Client: My target is a bacterial pleckstrin homology domain-containing protein from Pseudoalteromonas: MSDLKNFFKSLNLASSTPSTKKQSYIYKREIDKFLERYFLLSVIEVMELLKIKDPIELKAIVADNKLFTVSNIYSKGQLGFPSFQFDFTDKSVRTINIKILKLASSSYENWDLAFWFNSFNNNLECSYIEAMNQPEIYEELLHAVESNLKTDIF

The starting design is a 75-residue minibinder: MSKYEKRMEILRKYLEKHKDKYPEAYEEAKNFPEDASDSEMKRFIDSILDKMLAIPPDPDEKEEFADFFFQVSFQ

Co-folded model of the target and the binder:
Amino acid sequence: MSDLKNFFKSLNLASSTPSTKKQSYIYKREIDKFLERYFLLSVIEVMELLKIKDPIELKAIVADNKLFTVSNIYSKGQLGFPSFQFDFTDKSVRTINIKILKLASSSYENWDLAFWFNSFNNNLECSYIEAMNQPEIYEELLHAVESNLKTDIF
Amino acid sequence: MSKYEKRMEILRKYLEKHKDKYPEAYEEAKNFPEDASDSEMKRFIDSILDKMLAIPPDPDEKEEFADFFFQVSFQ
């Protein structure tokens, strides 16, 4: 439990102070590793996928914590949507993503949240994203999420 | 700088670029007080976005507009 918080601390991803050039390079390297597995959709691409004609409708979905965005470092600070959040067959936001995000959004945001989703959980023996692809363990997945987010501080 | 001050900067920059399409919104944003509270900035941004939504972007500007709209809403 505490090891996950130490992981984010060692990455210095949520620091209020600019990190060294080496720490900046490590942060970008972790983004690039994530993007090798999970691409980003742009705002217009999500609107097209979900058949949303007015961006105010997508704004409401994000404000209700049904989707989250990250800063797209390769598009001049535009916002991007990690691809794992979507069911591309049903052209919808995955229900399991909505459930997890409602629990996690008060703890993490932006790339910290994406990296948390991709972090390994010992009880699941995979990342949270990988467990989202296994509907048979969704009850265990949600329990693991809740347990992780209530990590003892002591 | 507050997140709403950053969003106001993004809004003003976009309206400056597109002032021929949104001349009234441009003038309103230009004249909006620099010492406004966060809640006043939020209400102003929402009001301006509503006005801009009534004037659809040109087809070649749709992606730029959608990205802008999200930046002022969530950056």
């Amino acid at each position: 439990m505490s090891d996950l918080k130490n992981f984010f601390k060692s990455l210095n991803l949520a620091s209020s102070t600019p990190s060294t050039k080496k720490q900046s390079y490590i942060y970008k390297r972790e983004i690039d590793k994530f993007l090798e597995r999970y691409f980003l959709l742009s705002v217009i691409e999500v609107m097209e996928l979900l058949k949303i004609k007015d961006p105010i409708e997508l704004k409401a979905i994000v404000a209700d914590n049904k989707l989250f965005t990250v800063s797209n470092i390769y598009s001049k600070g535009q916002l991007g949507f990690p691809s794992f959040q979507f069911d591309f067959t049903d052209k919808s936001v995955r229900t399991i993503n909505i459930k997890i995000l409602k629990l996690a959004s008060s703890s993490y945001e932006n790339w910290d949240l994406a990296f948390w989703f991709n972090s390994f959980n010992n009880n699941l023996e995979c990342s949270y994203i990988e467990a989202m692809n296994q509907p048979e363990i969704y009850e265990e997945l949600l329990h693991a999420v809740e347990s992780n987010l209530k990590t003892d501080i002591f | 700088m507050s997140k709403y001050e950053k969003r106001m900067e993004i809004l003003r920059k976009y309206l400056e670029k597109h002032k021929d399409k949104y001349p009234e919104a441009y003038e309103e944003a230009k004249n909006f007080p620099e010492d406004a509270s966060d809640s006043e900035m939020k209400r102003f941004i929402d009001s301006i976005l509503d006005k801009m939504l009534a004037i659809p972007p040109d087809p070649d500007e749709k992606e730029e507009f959608a990205d802008f709209f999200f930046q002022v809403s969530f950056q």

How does it sit?

Consultant: The structures and outcomes here are all computed, with no assay behind them. The binder's fourth helix lies across a largely nonpolar patch. Its Phe69 rests on target Pro55, Ile56 and Lys59, Phe70 nestles among Val43, Leu58, Lys59, Val62 and Phe81, and Phe74 meets Lys59 and Val62. Binder Glu63, Ala66 and Ser73 touch target Ile44, Val43 and Lys59, respectively, while Asp67 and Gln71 hydrogen-bond to a target strand, at Gln78 and the Gly77 backbone. From helix 3, binder Leu53 reaches target Ile56.

Client: Is predicted binding preserved in a variant with L53A, K62F and D67N?

Consultant: Preserved and improved, so this becomes the working design. Binder Lys62, in helix 4, has no steady contact, whereas phenylalanine there covers target Ile44, Met47 and Pro55. Ala53 still reaches Ile56, and Asn67 stays against Gln78 without the hydrogen bond. Covering nonpolar surface is a plausible source of the gain, but the three replacements share the credit.

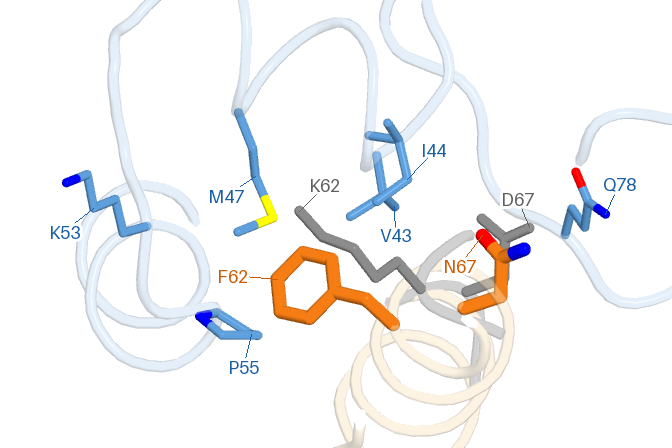
K62F and D67N near target Ile44, Met47, Pro55 and Gln78, with old side chains gray, new ones orange and target residues blue. These views use one predicted model apiece and draw its polar contacts as dashes; the text counts only contacts that most of the models share.

Client: Weaker or stronger: the binder with S73E?

Consultant: Much weaker in the prediction, so serine stays. Binder Ser73 lies against target Lys59, but with glutamate the complex has no reliable placement. Although the opposite charges look attractive, this spot may suit only a small side chain.

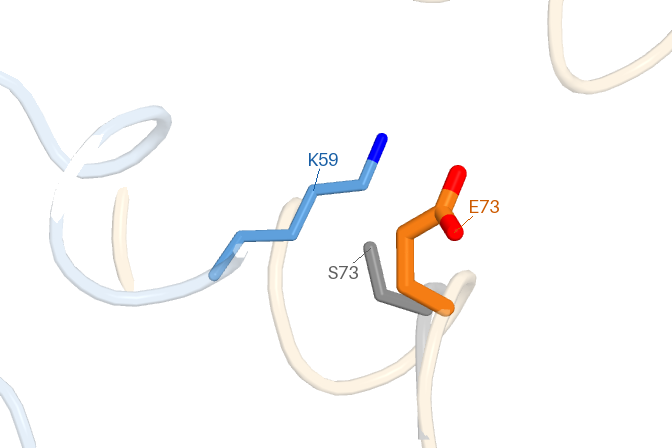
S73E beside target Lys59.

Client: What is the expected outcome of F70M?

Consultant: Likely much improved, and it joins the working design. Methionine keeps the ring's contacts with target Val43, Leu58 and Lys59 and gives up Pro55, while binder Phe74 gains target Leu79. A flexible nonpolar chain probably fits this hollow better than a rigid ring and may let its neighbor settle.

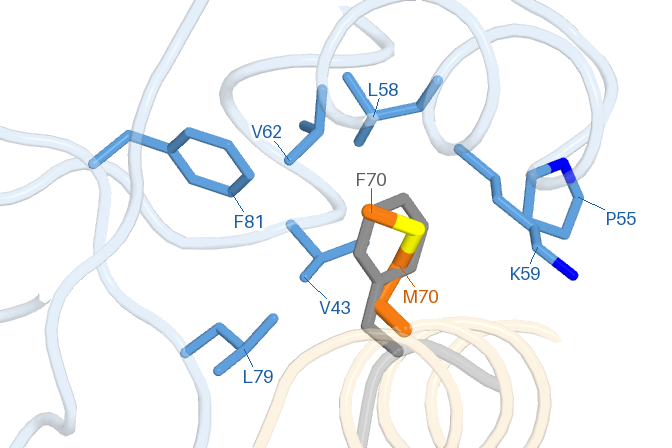
F70M among target Val43, Pro55, Leu58, Lys59, Val62 and Leu79.

Client: Does predicted binding hold up with F74Y?

Consultant: No, it's reduced, and Phe74 remains. Near the end of helix 4, phenylalanine lies against target Lys59, Val62, Ala63 and Leu79. Tyrosine hydrogen-bonds to the backbone of Lys59 and Ala63 but loses the nonpolar contact with Ala63 and Leu79. The new bonds apparently fail to repay the poorer fit.

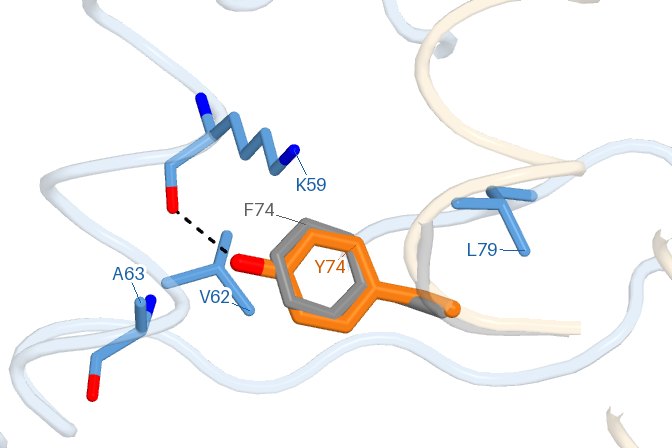
F74Y with target Lys59, Val62, Ala63 and Leu79.

Client: Is the binder weaker or stronger with F65A?

Consultant: Weaker, as modelled, so the ring is kept. Binder Phe65, in helix 4, rests on target Pro55, which alanine no longer holds. Two helix 3 contacts also disappear: the salt bridge from binder Asp46 to target Lys59, and Ala53 against target Ile56. The ring may therefore help position the binder as well as cover the proline.

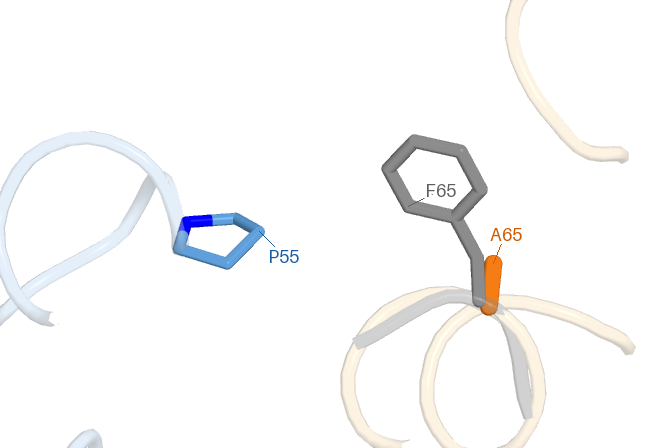
F65A next to target Pro55.

Client: How is F74W expected to compare with the working design?

Consultant: Likely severely impaired, so it is set aside. Tryptophan retains target Val62 and Ala63 but loses Lys59 and Leu79. Binder Gln71 also lets go of the Gly77 backbone and Gln78. I infer that the double ring is too bulky to seat as phenylalanine does.

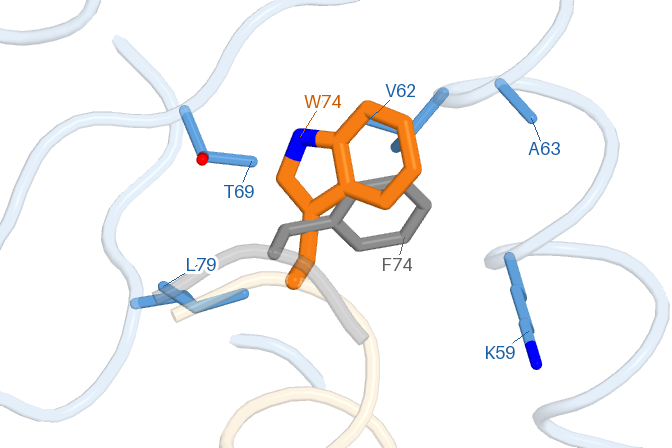
F74W amid target Lys59, Val62, Ala63, Thr69 and Leu79.

Client: Is predicted binding preserved with N67T, Q71L and F74V together?

Consultant: No, it's greatly reduced, and none is kept. Thr67 only grazes target Val43 and Gln78. Leu71 lies along Gly77, Gln78 and Leu79 but cannot make glutamine's hydrogen bond, and the binder's terminal Gln75 loses its own bond to Gly77. Val74 keeps Val62 and Leu79 while losing Lys59 and Ala63. Valine may underfill that site, though the blame cannot be separated.

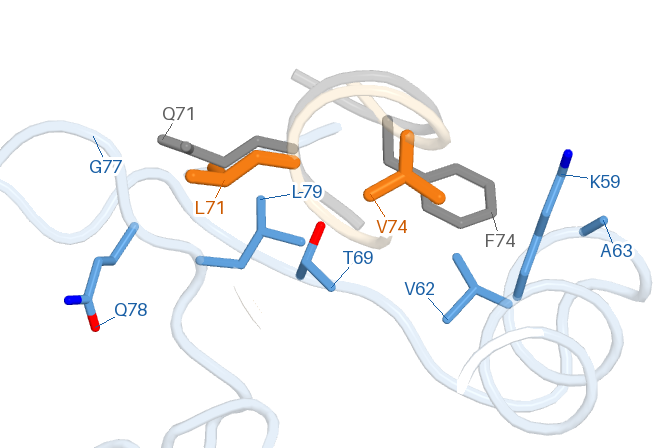
F74V and Q71L near target Lys59, Val62, Ala63, Gly77, Gln78 and Leu79.

Client: Weaker or stronger with F62L, F69N and Q75R?

Consultant: Far weaker by prediction, so the working design stands. Two rings go at once, Phe62 from target Ile44, Met47 and Pro55, and Phe69 from Pro55, Ile56 and Lys59. So does Gln75, which hydrogen-bonds to target Ser71 and the Gly77 backbone. No dependable arrangement emerges for the variant. Lost nonpolar cover around Pro55 could explain it, but no replacement is isolated.

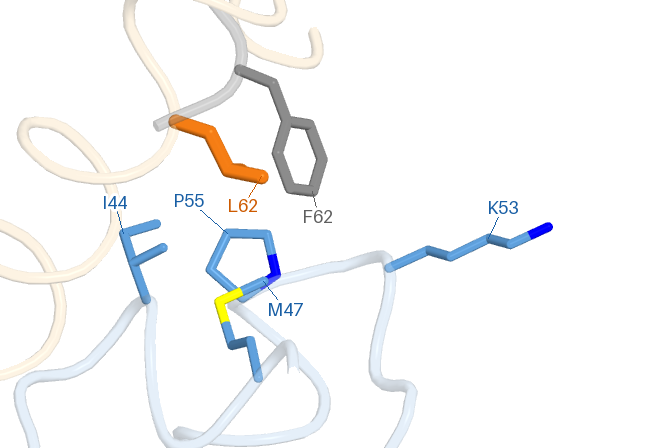
F62L with target Ile44, Met47, Lys53 and Pro55.

Client: What is expected of D46S, N67K and S73F?

Consultant: Likely much impaired, and all three are dropped. The binder shifts to a different position. Ser46 lacks aspartate's salt bridge to target Lys59, Lys67 loses Gln78, and Phe73 leaves Lys59 to brush distant Tyr27, Tyr108 and Asp112. Removing a charge partner while adding bulk beside Lys59 may together unseat it.

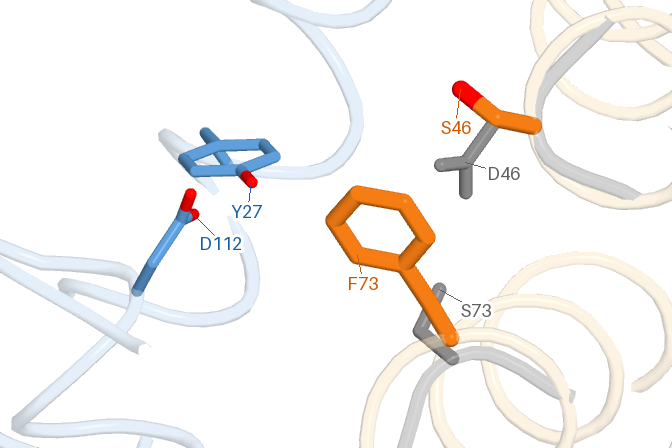
S73F and D46S, with the old binder laid onto the new pose and target Tyr27 and Asp112 drawn.

Client: Does F69V preserve predicted binding?

Consultant: It preserves and improves it, so Val69 enters the working design. Valine keeps target Pro55 and Lys59 and releases Ile56. Binder Leu49, in helix 3, now reaches Lys59 and Met70 gains Val62, although Gln71 loses its packing on Gln78 and Phe74 loses Leu79. A compact nonpolar side chain seems to let the neighbors close in on the target helix.

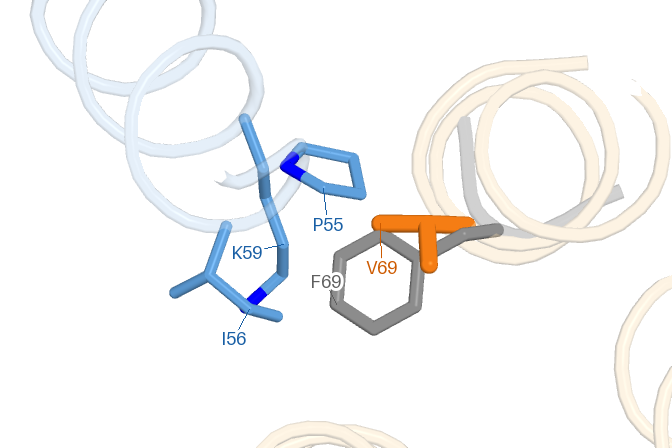
F69V against target Pro55, Ile56 and Lys59.

Client: Is Q71S weaker or stronger?

Consultant: Neither, in the prediction, and glutamine stays. By now binder Gln71 only skims target Gly77, Gln78 and Leu79, and serine skims Leu79 alone, so there is probably little to lose. Binder Lys3 gains a salt bridge to target Glu109 and Asn67 settles on Gln78, without evident benefit.

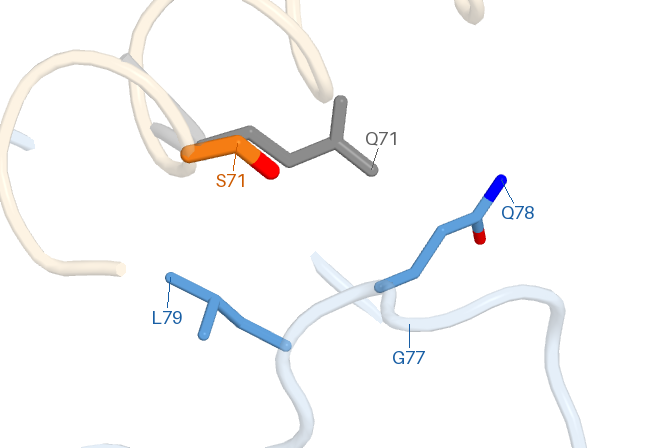
Q71S by target Gly77, Gln78 and Leu79.

Client: Give me the expected outcome of M70G.

Consultant: Likely far poorer, so methionine is retained. Met70 fills the space among target Val43, Leu58, Lys59 and Val62, and with glycine no trustworthy complex appears. Glycine presumably leaves that hollow empty and may loosen the helix too.

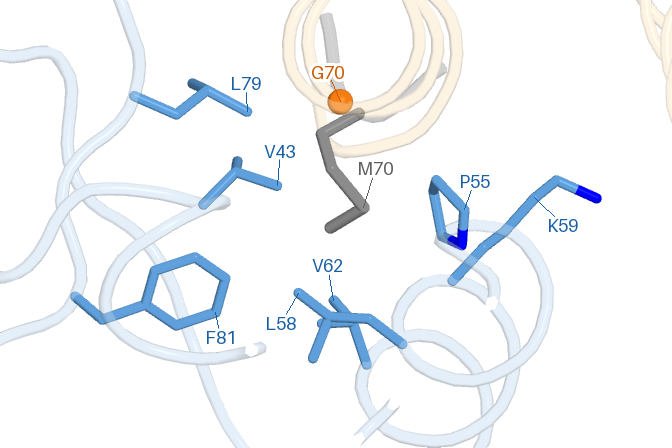
M70G among target Val43, Leu58, Lys59, Val62 and Phe81.

Client: Is predicted binding preserved with A66Q?

Consultant: No, it's sharply reduced, and Ala66 stays. Its methyl group sits against target Pro55, while the glutamine variant finds no convincing position. The helix probably passes too close to the target here for a long polar side chain.

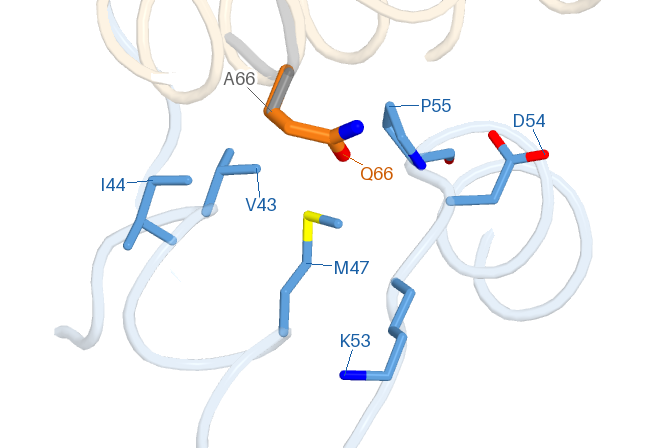
A66Q, with the variant laid onto the earlier design's pose near target Val43, Ile44, Met47 and Pro55.

Client: Weaker or stronger: the binder with V69D?

Consultant: Much weaker, as computed, so valine stays. Aspartate forms a salt bridge with target Lys59 but loses Pro55. Binder Asp46 loses its own bridge to that lysine, Leu49 comes off it, and Ala53 leaves Ile56. Binder Asn67, Met70 and Gln71 pick up contacts on the target strand, evidently too little in return. The new charge seems to displace an existing partner while sacrificing nonpolar contact.

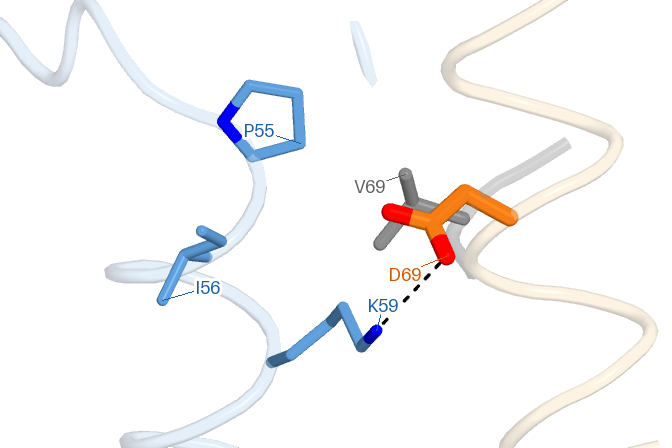
V69D with target Pro55, Ile56 and Lys59.

Client: What outcome is expected for N67D?

Consultant: Likely comparable, so the working design keeps asparagine. Either residue makes only glancing contact with target Val43 and Gln78. Since this restores the starting residue, it suggests D67N matters little, at least in the present design.

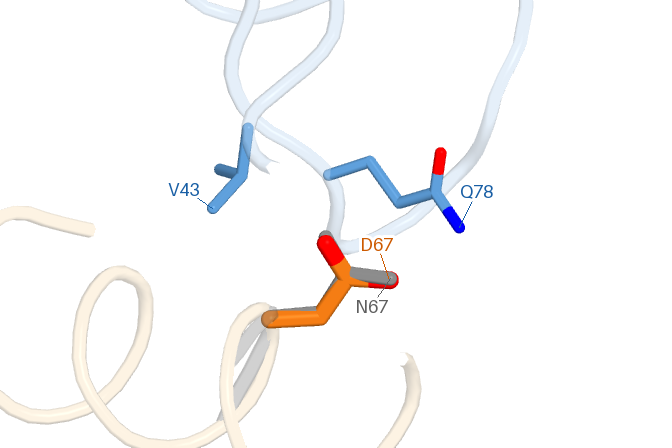
N67D near target Val43 and Gln78.

Client: Does predicted binding survive A53L, A66G and Q75N?

Consultant: It's greatly reduced, and none carries forward. The binder relocates: Leu53 trades target Ile56 for a backbone hydrogen bond to Tyr25, and Gly66 leaves Pro55 to graze Ile26, Arg29 and Glu30. Asn75 brushes Phe120, Asn122 and Asn148 instead of Leu79. These contacts describe the new position without revealing which replacement causes the move.

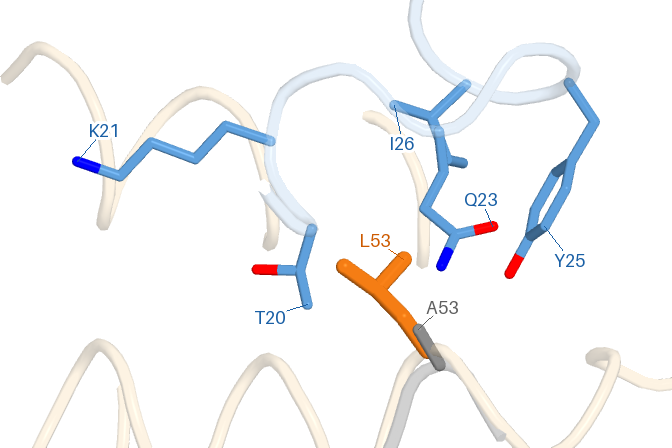
A53L, with the old binder laid onto the new pose beside target Thr20, Lys21, Gln23, Tyr25 and Ile26.

Client: And is A66G alone weaker or stronger?

Consultant: Predicted weaker, though less severely, so alanine remains. Glycine makes only faint contact with target Val43 and Pro55, where alanine sits firmly on the proline. With glutamine also disfavored, a methyl group seems the fitting size, and alanine supports a helix better than glycine does.

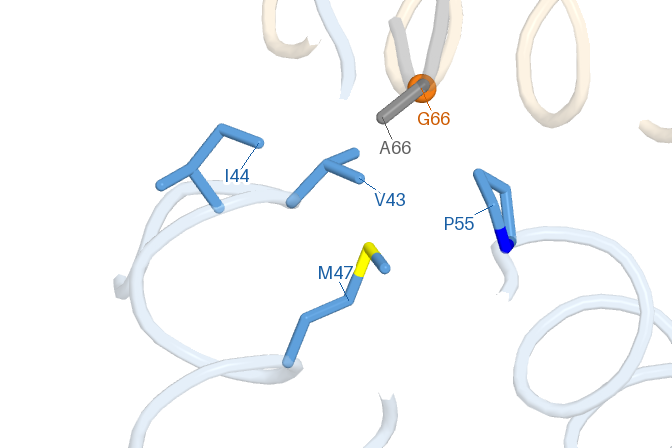
A66G with target Val43, Ile44, Met47 and Pro55.

Client: How should I expect Q71M to compare?

Consultant: Likely on a par, leaving the working design unchanged. Methionine lies properly against target Gly77, Gln78 and Leu79, which glutamine only skims. Taken with the serine result, this suggests that contact along this edge counts for little.

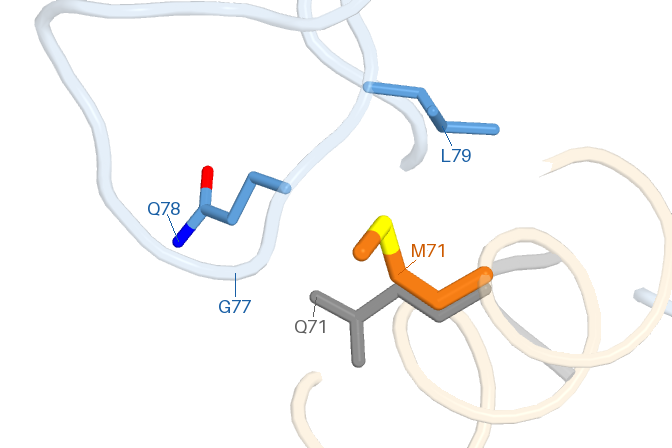
Q71M along target Gly77, Gln78 and Leu79.

Client: Is predicted binding preserved with S73Y?

Consultant: No, it's reduced, so Ser73 is kept. Tyrosine still touches target Lys59, but binder Asp46 and Leu49 lose that lysine and Ala53 loses Ile56. The ring probably crowds helix 3 away, which fits the poor showing of other large residues here.

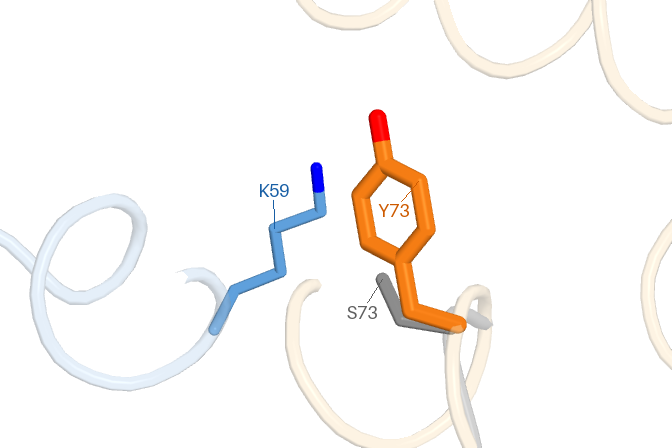
S73Y beside target Lys59.

Client: Which design is best overall?

Consultant: The one carrying L53A, K62F, D67N, F69V and F70M. It is predicted to bind far better than the start, with a confidently modelled interface: MSKYEKRMEILRKYLEKHKDKYPEAYEEAKNFPEDASDSEMKRFIDSILDKMAAIPPDPDEFEEFANFVMQVSFQ

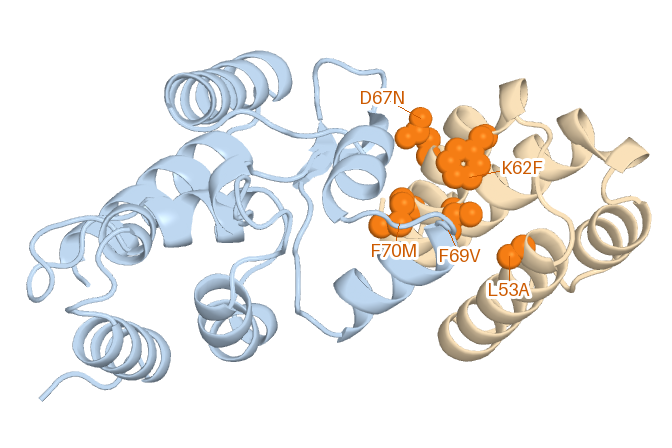
The whole final complex, with the target pale blue, the binder pale orange and side chains that differ from the start as orange spheres.

Client: What does this target want from a binder?

Consultant: The predictions favor a helix with well-sized nonpolar side chains. Binder position 70 favors flexible methionine among target Val43, Leu58, Lys59 and Val62, and 74 favors phenylalanine against Lys59, Val62 and Ala63. Around target Pro55, they favor Phe65, small Ala66 and compact Val69. Phe62 extends that cover to Ile44 and Met47, though its benefit is never isolated.

Target Lys59 appears best served by a salt bridge from binder Asp46, nonpolar contact from Leu49 and a small Ser73, with Ala53 resting on nearby Ile56. Positions 67 and 71 tolerate the single replacements tried.

The predictions disfavor acids at 69 or 73, bulk at 66 or 73, glycine at 66 or 70, alanine at 65, and larger or more polar rings at 74. Here, a new hydrogen bond or salt bridge is not expected to make up for a poorer nonpolar fit.